# A nanobody against a Pseudoxanthomonas DUF2867 domain-containing protein

Target sequence: MTRLSRARTCAVPADSALRPAVGGAYFAHCAGIALPCAPASALQAYRDLAALVPGWFEGLMGMRNRAMRMLGMKDLGRIGATGAGDVCVGDKIGIFTVFGHTPDEIVLGDEDRHLRVTLSLQLKREDGAARLYCATVVERPNRLGRFYMLPVNPIHRLIVPYLLEHYARRLRDEHAPSTKDTP

Starting nanobody: QVQLVETGGGLVQAGGSLRLSCAASGRIFNLLVMAWFRQAPGTEREFVALIDGEGRTDYADSVKGRFVISRDNDKNMAYLQMNSLKSEDTAIYYCGAGLPFPGIDLRDASSYNYWGQGTQVTVSS

Predicted starting complex, target first:
């Protein structure tokens, strides 16, 4: 039986493509988790995590998007609308634009006139399992962007570990041997 | 999108110097490895130098000690200072940019997603 994984705050891995942005960031957060089996790719892990975003959080993003349109800022769309198939640099998946990806790491982000957000998902594979790291960096916020980050910081520190743990449980349940006759 | 534009090429006498500039547009310059490659007629692009977002550098053996790569993240610029130029340095010089994913060979042109149009450097003997 695979133990239930907990997401832990950690340093952005030294070999992550996002690492150079950490030192100058207004906000940086990385959470890591052990996965019981490796997803096919970092892109797939991103899609799986985006699909697990709770409806109440999509609702909060909807209210945020409406407020941003009132301030002349762009609407990011829906987090869970990530599509399927291969992606190219420059494509939008979910709320972010892809800056690059390999099977083991995807870097995405968005920028508006108030702040720049960059996210990395990195897989470190081991013996049929993996560790997954979700790193987020926010740079160059103006005054409105800093004000926006006041509630986003604590929410981010809660939602990212939640998604990682839920994903690990889902992978365990989908890829573990069946024990249907176990009470 | 990142767009790259090279400037600073030209004709120079052997032993002389040139400074190439690469202007980048786009939102992720500080994450990008910036590199210079060169291509003489009838050859493949050859690695010259690279500099990562943290300022760490690497050079081809043929230019080490003569060329200096640098970057200015505030201006989204990368530079190649070329000193003690030789006739074999004659080539079109291309600025490339890419994300430094683990396991990628940064000396390989295929690791770079963005390219400029190139600038000609000609070294007369």
């Amino acid at each position: 039986m695979t133990r239930l994984s907990r997401a832990r705050t950690c340093a952005v891995p030294a070999d992550s493509a996002l690492r150079p942005a950490v030192g100058g960031a207004y906000f940086a957060h990385c959470a890591g988790i052990a996965l019981p089996c490796a997803p096919a790719s970092a892109l797939q892990a991103y899609r799986d995590l985006a699909a697990l975003v709770p409806g109440w959080f999509e609702g909060l993003m909807g209210m945020r998007n409406r407020a941003m349109r009132m301030l002349g800022m762009k609407d990011l769309g829906r987090i869970g609308a990530t599509g399927a198939g291969d992606v190219c640099v420059g494509d939008k998946i979910g709320i972010f634009t892809v800056f690059g990806h390999t099977p083991d790491e995807i870097v995405l982000g968005d920028e508006d006139r108030h702040l720049r957000v960059t996210l990395s998902l990195q897989l470190k594979r081991e013996d049929g399992a993996a560790r997954l790291y979700c790193a987020t960096v926010v740079e160059r916020p103006n005054r409105l962007g800093r004000f926006y980050m006041l509630p986003v910081n604590p929410i981010h520190r809660l939602i990212v570990p939640y998604l990682l743990e839920h994903y690990a449980r889902r992978l365990r349940d989908e890829h573990a041997p069946s024990t249907k006759d176990t009470p | 999108q990142v767009q790259l534009v090279e400037t600073g090429g030209g004709l120079v006498q052997a032993g002389g110097s040139l400074r190439l500039s690469c202007a980048a547009s786009g939102r992720i310059f500080n994450l990008l490895v910036m590199a210079w490659f060169r291509q003489a007629p009838g050859t493949e692009r050859e690695f010259v130098a690279l500099i990562d977002g943290e300022g760490r550098t690497d050079y081809a053996d043929s230019v080490k000690g003569r060329f200096v790569i640098s970057r200015d993240n505030d201006k989204n610029m990368a530079y190649l200072q070329m000193n003690s130029l030789k006739s074999e340095d004659t080539a079109i010089y291309y600025c490339g940019a890419g994300l430094p994913f683990p396991g990628i060979d940064l000396r390989d042109a295929s690791s770079y997603n963005y390219w400029g149009q190139g600038t000609q450097v000609t070294v007369s003997s």

The site combined target strands bearing Phe99 to Thr102, Glu105, Val107 and Arg116 with a stretch from Asp15 to Ala21 and loops around Val89 and Glu111. The nanobody approached through CDR1 and CDR3. Numbering is sequential along each chain, with no antibody scheme applied.

All structures were predicted, and every outcome came from comparing computed interface scores, with nothing measured. Each trial edited the reference, the best design up to that point.

## CDR3 against the strands

Trial 1 changed binder Leu99 to Val and was inferior by the score. Leucine had rested against target Phe99 and Val107, whereas the variant could not be placed with confidence. The shorter, β-branched valine may have fallen short of this hydrophobic pair.

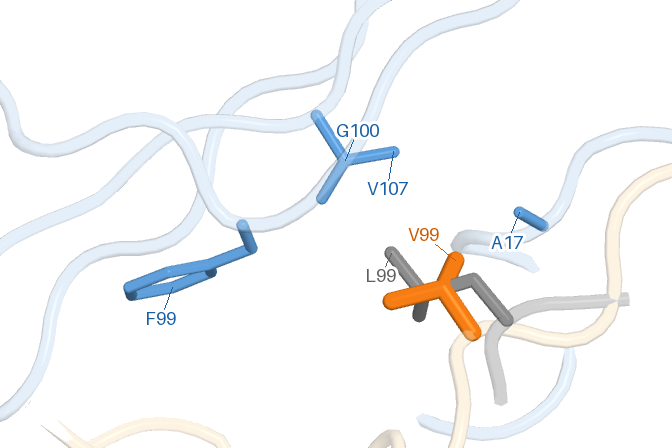
Leu99 to Val near target Phe99 and Val107, with the old side chain gray, the new one orange and target residues blue. Dashes in these pictures mark polar contacts in a single prediction; some don't hold up in repeat predictions, and the text doesn't count them.

In trial 2, binder Phe101 to Asn was computed to be highly unfavorable. The ring had lain against target Ala17, Gly100, His101, Thr102, Glu105 and Val107. Asparagine gave no reliable pose, and a small polar amide probably could not replace that broad nonpolar surface.

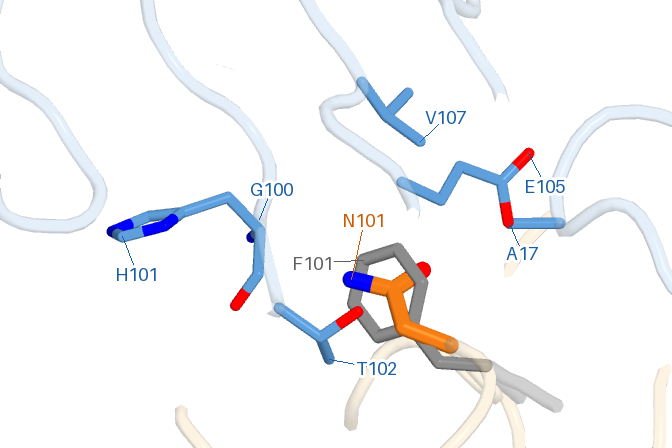
Phe101 to Asn among target Ala17, His101, Thr102 and Val107.

## Along CDR1 and CDR3

Trial 3, binder Ile28 to Val, was neutral by the score. Valine gave up the contact with target Phe99 and only grazed target Arg116, suggesting that isoleucine's extra carbon contributed little.

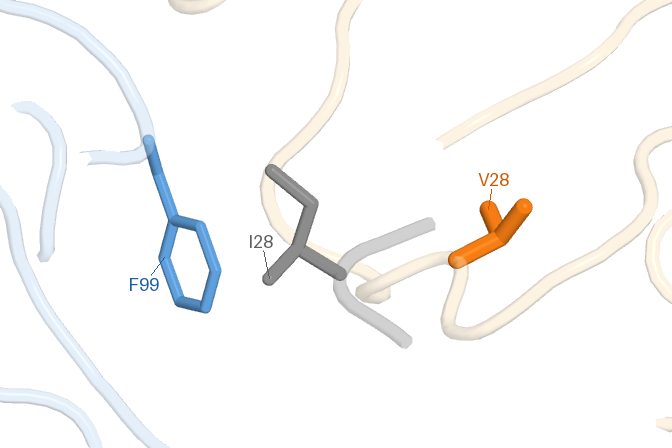
Ile28 to Val beside target Phe99.

Binder Ile104 to Ser, in trial 4, made no appreciable difference. Isoleucine had only brushed target Thr102, and serine had no consistent partner, as might be expected at the margin of a site.

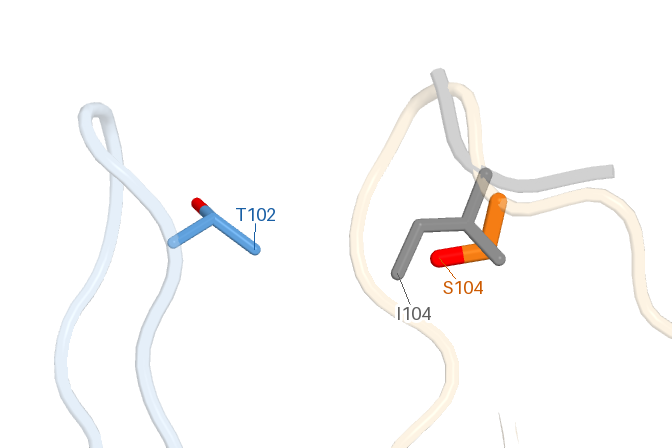
Ile104 to Ser near target Thr102.

Trial 5 took binder Leu99 to Ala and was far inferior by the score. No dependable pose emerged to replace the contacts with target Phe99 and Val107. Alanine fared worse than valine, consistent with a need for hydrophobic bulk and reach here.

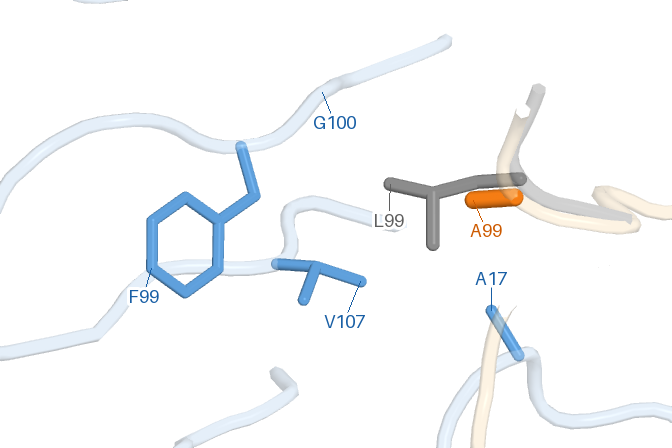
Leu99 to Ala near target Phe99 and Val107.

With binder Asn30 to Ser, trial 6 came out about level. Both side chains hydrogen-bonded to target Glu139, so either small donor apparently suited the carboxylate.

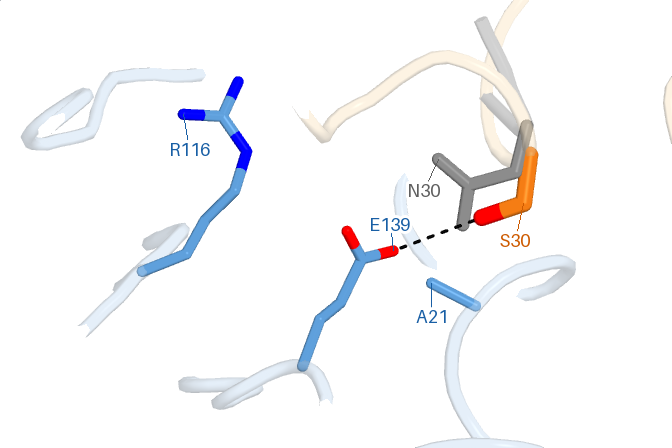
Asn30 to Ser near target Arg116 and Glu139.

Trial 7 changed binder Ile28 to Gln, which was computed to be strongly unfavorable and left the pose uncertain. Valine had lost the contact with target Phe99 harmlessly, so the likelier problem was introducing a longer, polar side chain into a nonpolar spot.

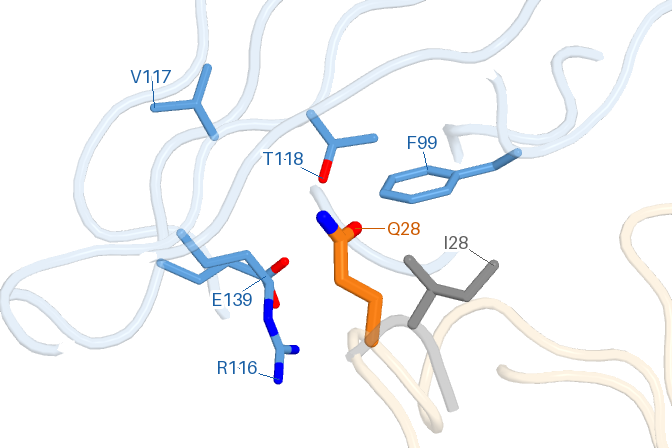
Ile28 to Gln, overlaid on the reference pose, near target Phe99, Arg116 and Thr118.

## Near target Val89 and Pro20

In trial 8, binder Asn113 to Asp was superior by the score and became the reference. Asparagine had made no persistent contact, and aspartate touched target Val89 only lightly. Elsewhere, binder Gln1 gained a backbone hydrogen bond to target Glu111. Binder Arg27 exchanged its backbone bond to target Arg116 for a bond to the backbone of target Asp110, while coming close to Arg116's like charge. The aspartate's own contact did not explain the gain.

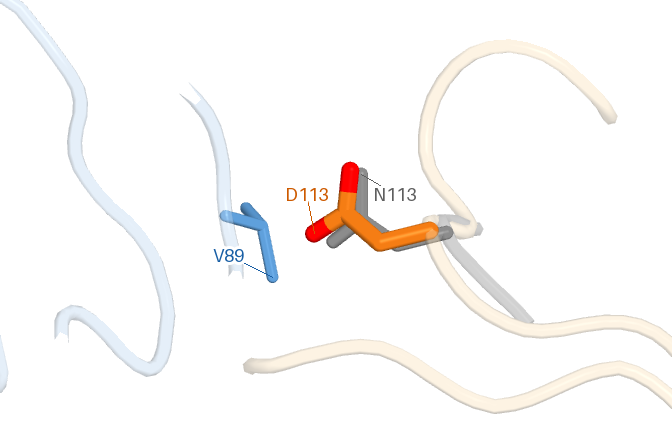
Asn113 to Asp beside target Val89.

Trial 9, binder Gly53 to Pro in CDR2, was computed to be favorable and was carried forward. Glycine had no regular partner, but proline settled against target Pro20. Binder Leu99 also gained contact with target Gly100, while binder Arg27 lost contact with target Glu111. The compact ring plausibly added nonpolar surface and stiffened the loop.

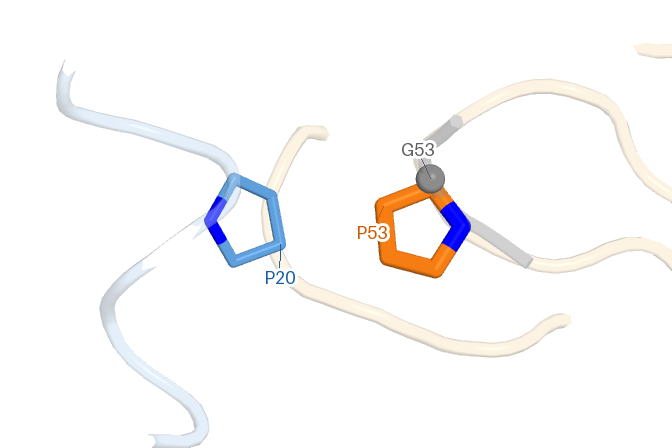
Gly53 to Pro beside target Pro20.

## The middle of CDR3

Trial 10 changed binder Phe101 to Arg and was much inferior by the score. The prediction offered no trustworthy pose. Despite nearby target Glu105, a flexible, charged side chain seemed a poor substitute for the ring lying across target Ala17 and Val107.

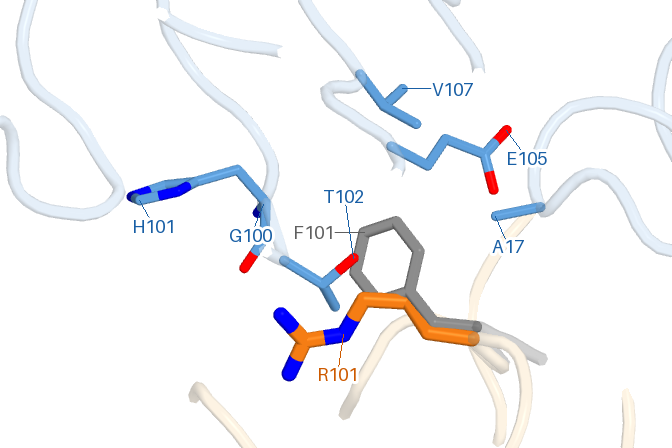
Phe101 to Arg, overlaid on the reference pose, near target Ala17, Glu105 and Val107.

Binder Phe101 to Tyr, in trial 11, was computed to be very unfavorable. Tyrosine kept most of the ring's contacts and hydrogen-bonded to the backbone of target Gly100 and His101, but lost target Val107. Accommodating the hydroxyl may have displaced the ring or cost more in desolvation than those bonds returned.

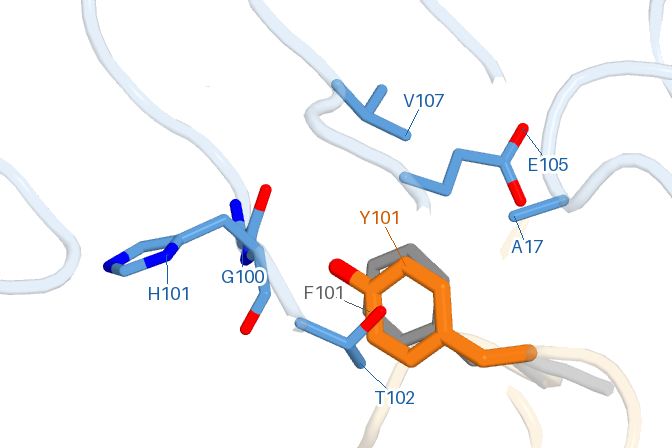
Phe101 to Tyr among target Gly100, His101 and Val107.

Trial 12 combined binder Pro100 to Arg with Pro102 to Arg, and the pair was superior by the score, becoming the reference. Position 100 still only skimmed target Asp15 and Ala17, now with Ser16 as well. Arg102 kept proline's contact with target Asp15, formed salt bridges with target Asp15 and Asp104, and hydrogen-bonded to the backbone of target Leu123.

Meanwhile, binder Arg27 regained its earlier contacts with target Glu111 and Arg116 but lost bonds to Asp110 and Thr118, and binder Leu99 lost contact with target Ala17. Charge pairing at the acidic patch was a plausible source of the gain, although neither edit was tested alone.

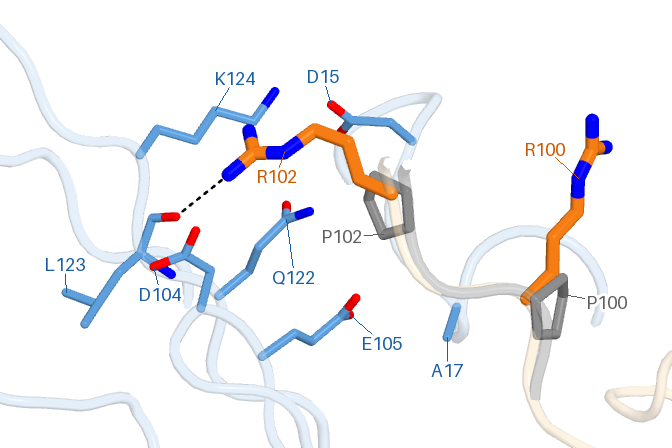
Pro100 to Arg and Pro102 to Arg near target Asp15, Ala17, Asp104 and Leu123.

In trial 13, binder Phe101 to Leu was computed to be unfavorable. Leucine retained the strand contacts but missed target Ala17. Binder Arg102 shifted from target Asp15 toward Thr102, Asp104 and Glu105, and binder Tyr114 lost a hydrogen bond to the backbone of target Phe99. Leucine cost less than the polar replacements, suggesting suitable chemistry but too little span.

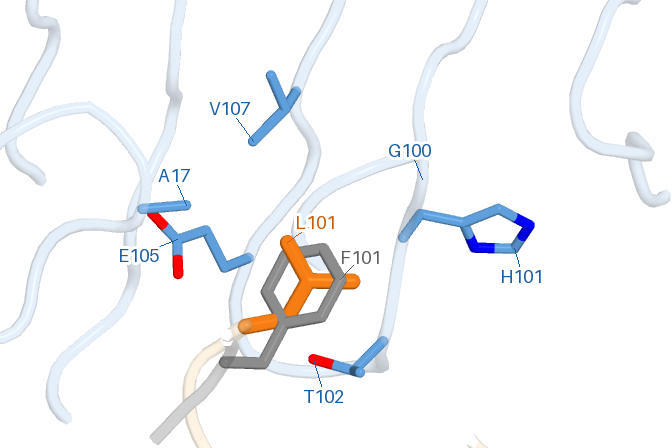
Phe101 to Leu among target Ala17, Thr102 and Val107.

Trial 14, binder Phe101 to Thr, was inferior by a wide margin. Threonine made only glancing contacts and no longer reached target His101. Binder Arg102 again shifted from target Asp15 toward Asp104. New backbone hydrogen bonds from binder Arg100 and Arg102 to target Ala17 and Thr102, respectively, apparently could not make up for the missing ring.

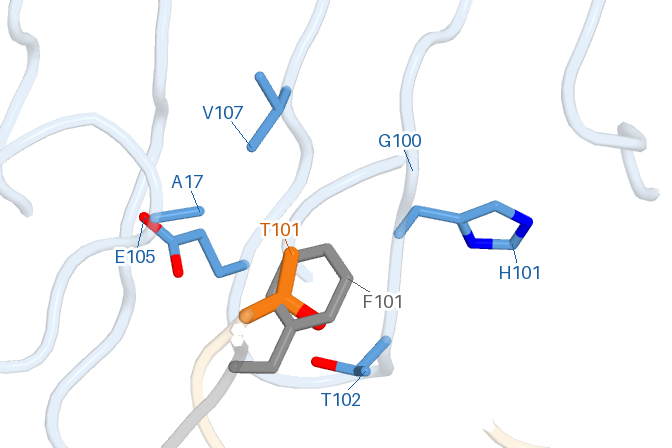
Phe101 to Thr among target Ala17, His101 and Val107.

## CDR1 and CDR2

For binder Arg27 to Ser, in trial 15, the score was essentially unchanged. Arginine had lain along target Glu111, Asp112, Arg113 and Arg116, hydrogen-bonding to the Asp112 backbone. Serine kept only the Glu111 contact and the backbone bond to Arg116, so the long side chain appeared dispensable.

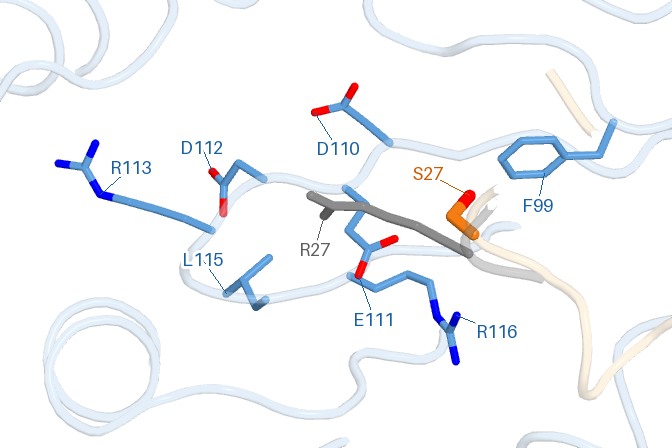
Arg27 to Ser near target Glu111, Asp112, Arg113 and Arg116.

Trial 16 changed binder Pro53 to Trp and was computed to be unfavorable. Both residues met target Pro20, so the contacts alone gave no explanation. Tryptophan may have been too bulky, or lacked proline's restraint on the backbone.

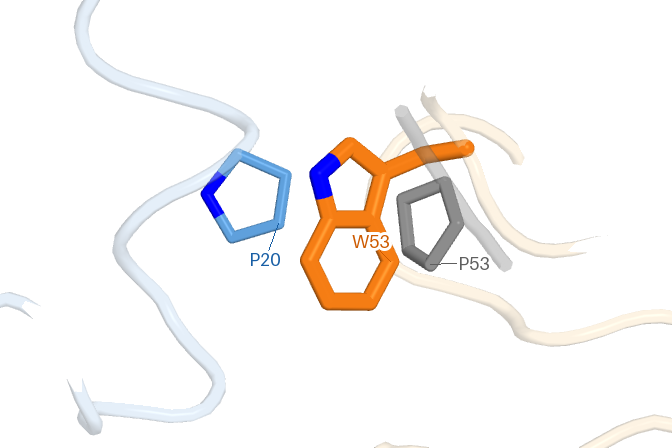
Pro53 to Trp beside target Pro20.

## The complete interface

The best design came from trial 12 and carried Gly53 to Pro, Pro100 to Arg, Pro102 to Arg and Asn113 to Asp. It was far superior to the start by the score, with a confidently predicted interface.

Final sequence: QVQLVETGGGLVQAGGSLRLSCAASGRIFNLLVMAWFRQAPGTEREFVALIDPEGRTDYADSVKGRFVISRDNDKNMAYLQMNSLKSEDTAIYYCGAGLRFRGIDLRDASSYDYWGQGTQVTVSS

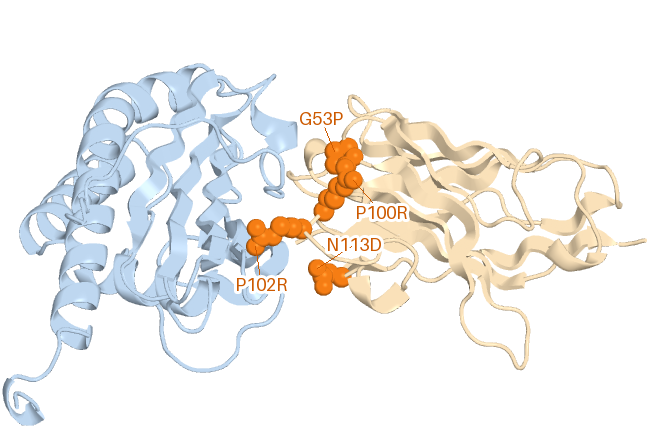
The final complex, with the target pale blue, the binder pale orange and the changed side chains as orange spheres.

## What the target wants

The predictions favored a hydrophobic center: binder Phe101 spanning target Ala17 and the strands, and binder Leu99 against target Phe99 and Val107. They also favored a small branched hydrophobe at binder position 28, proline at 53 facing target Pro20, and aspartate at 113. Arginines at 100 and 102 were favored together, with Arg102 reaching target Asp15 and Asp104. Binder Leu31, against target Leu18, Pro20 and Ala21, and Tyr114, against target Val89, were never varied.

Serine was tolerated at binder positions 27, 30 and 104, preserving the hydrogen bond to target Glu139 at 30. The predictions argued against shortening Leu99, placing glutamine at 28 or tryptophan at 53, and every tested replacement of Phe101, even tyrosine.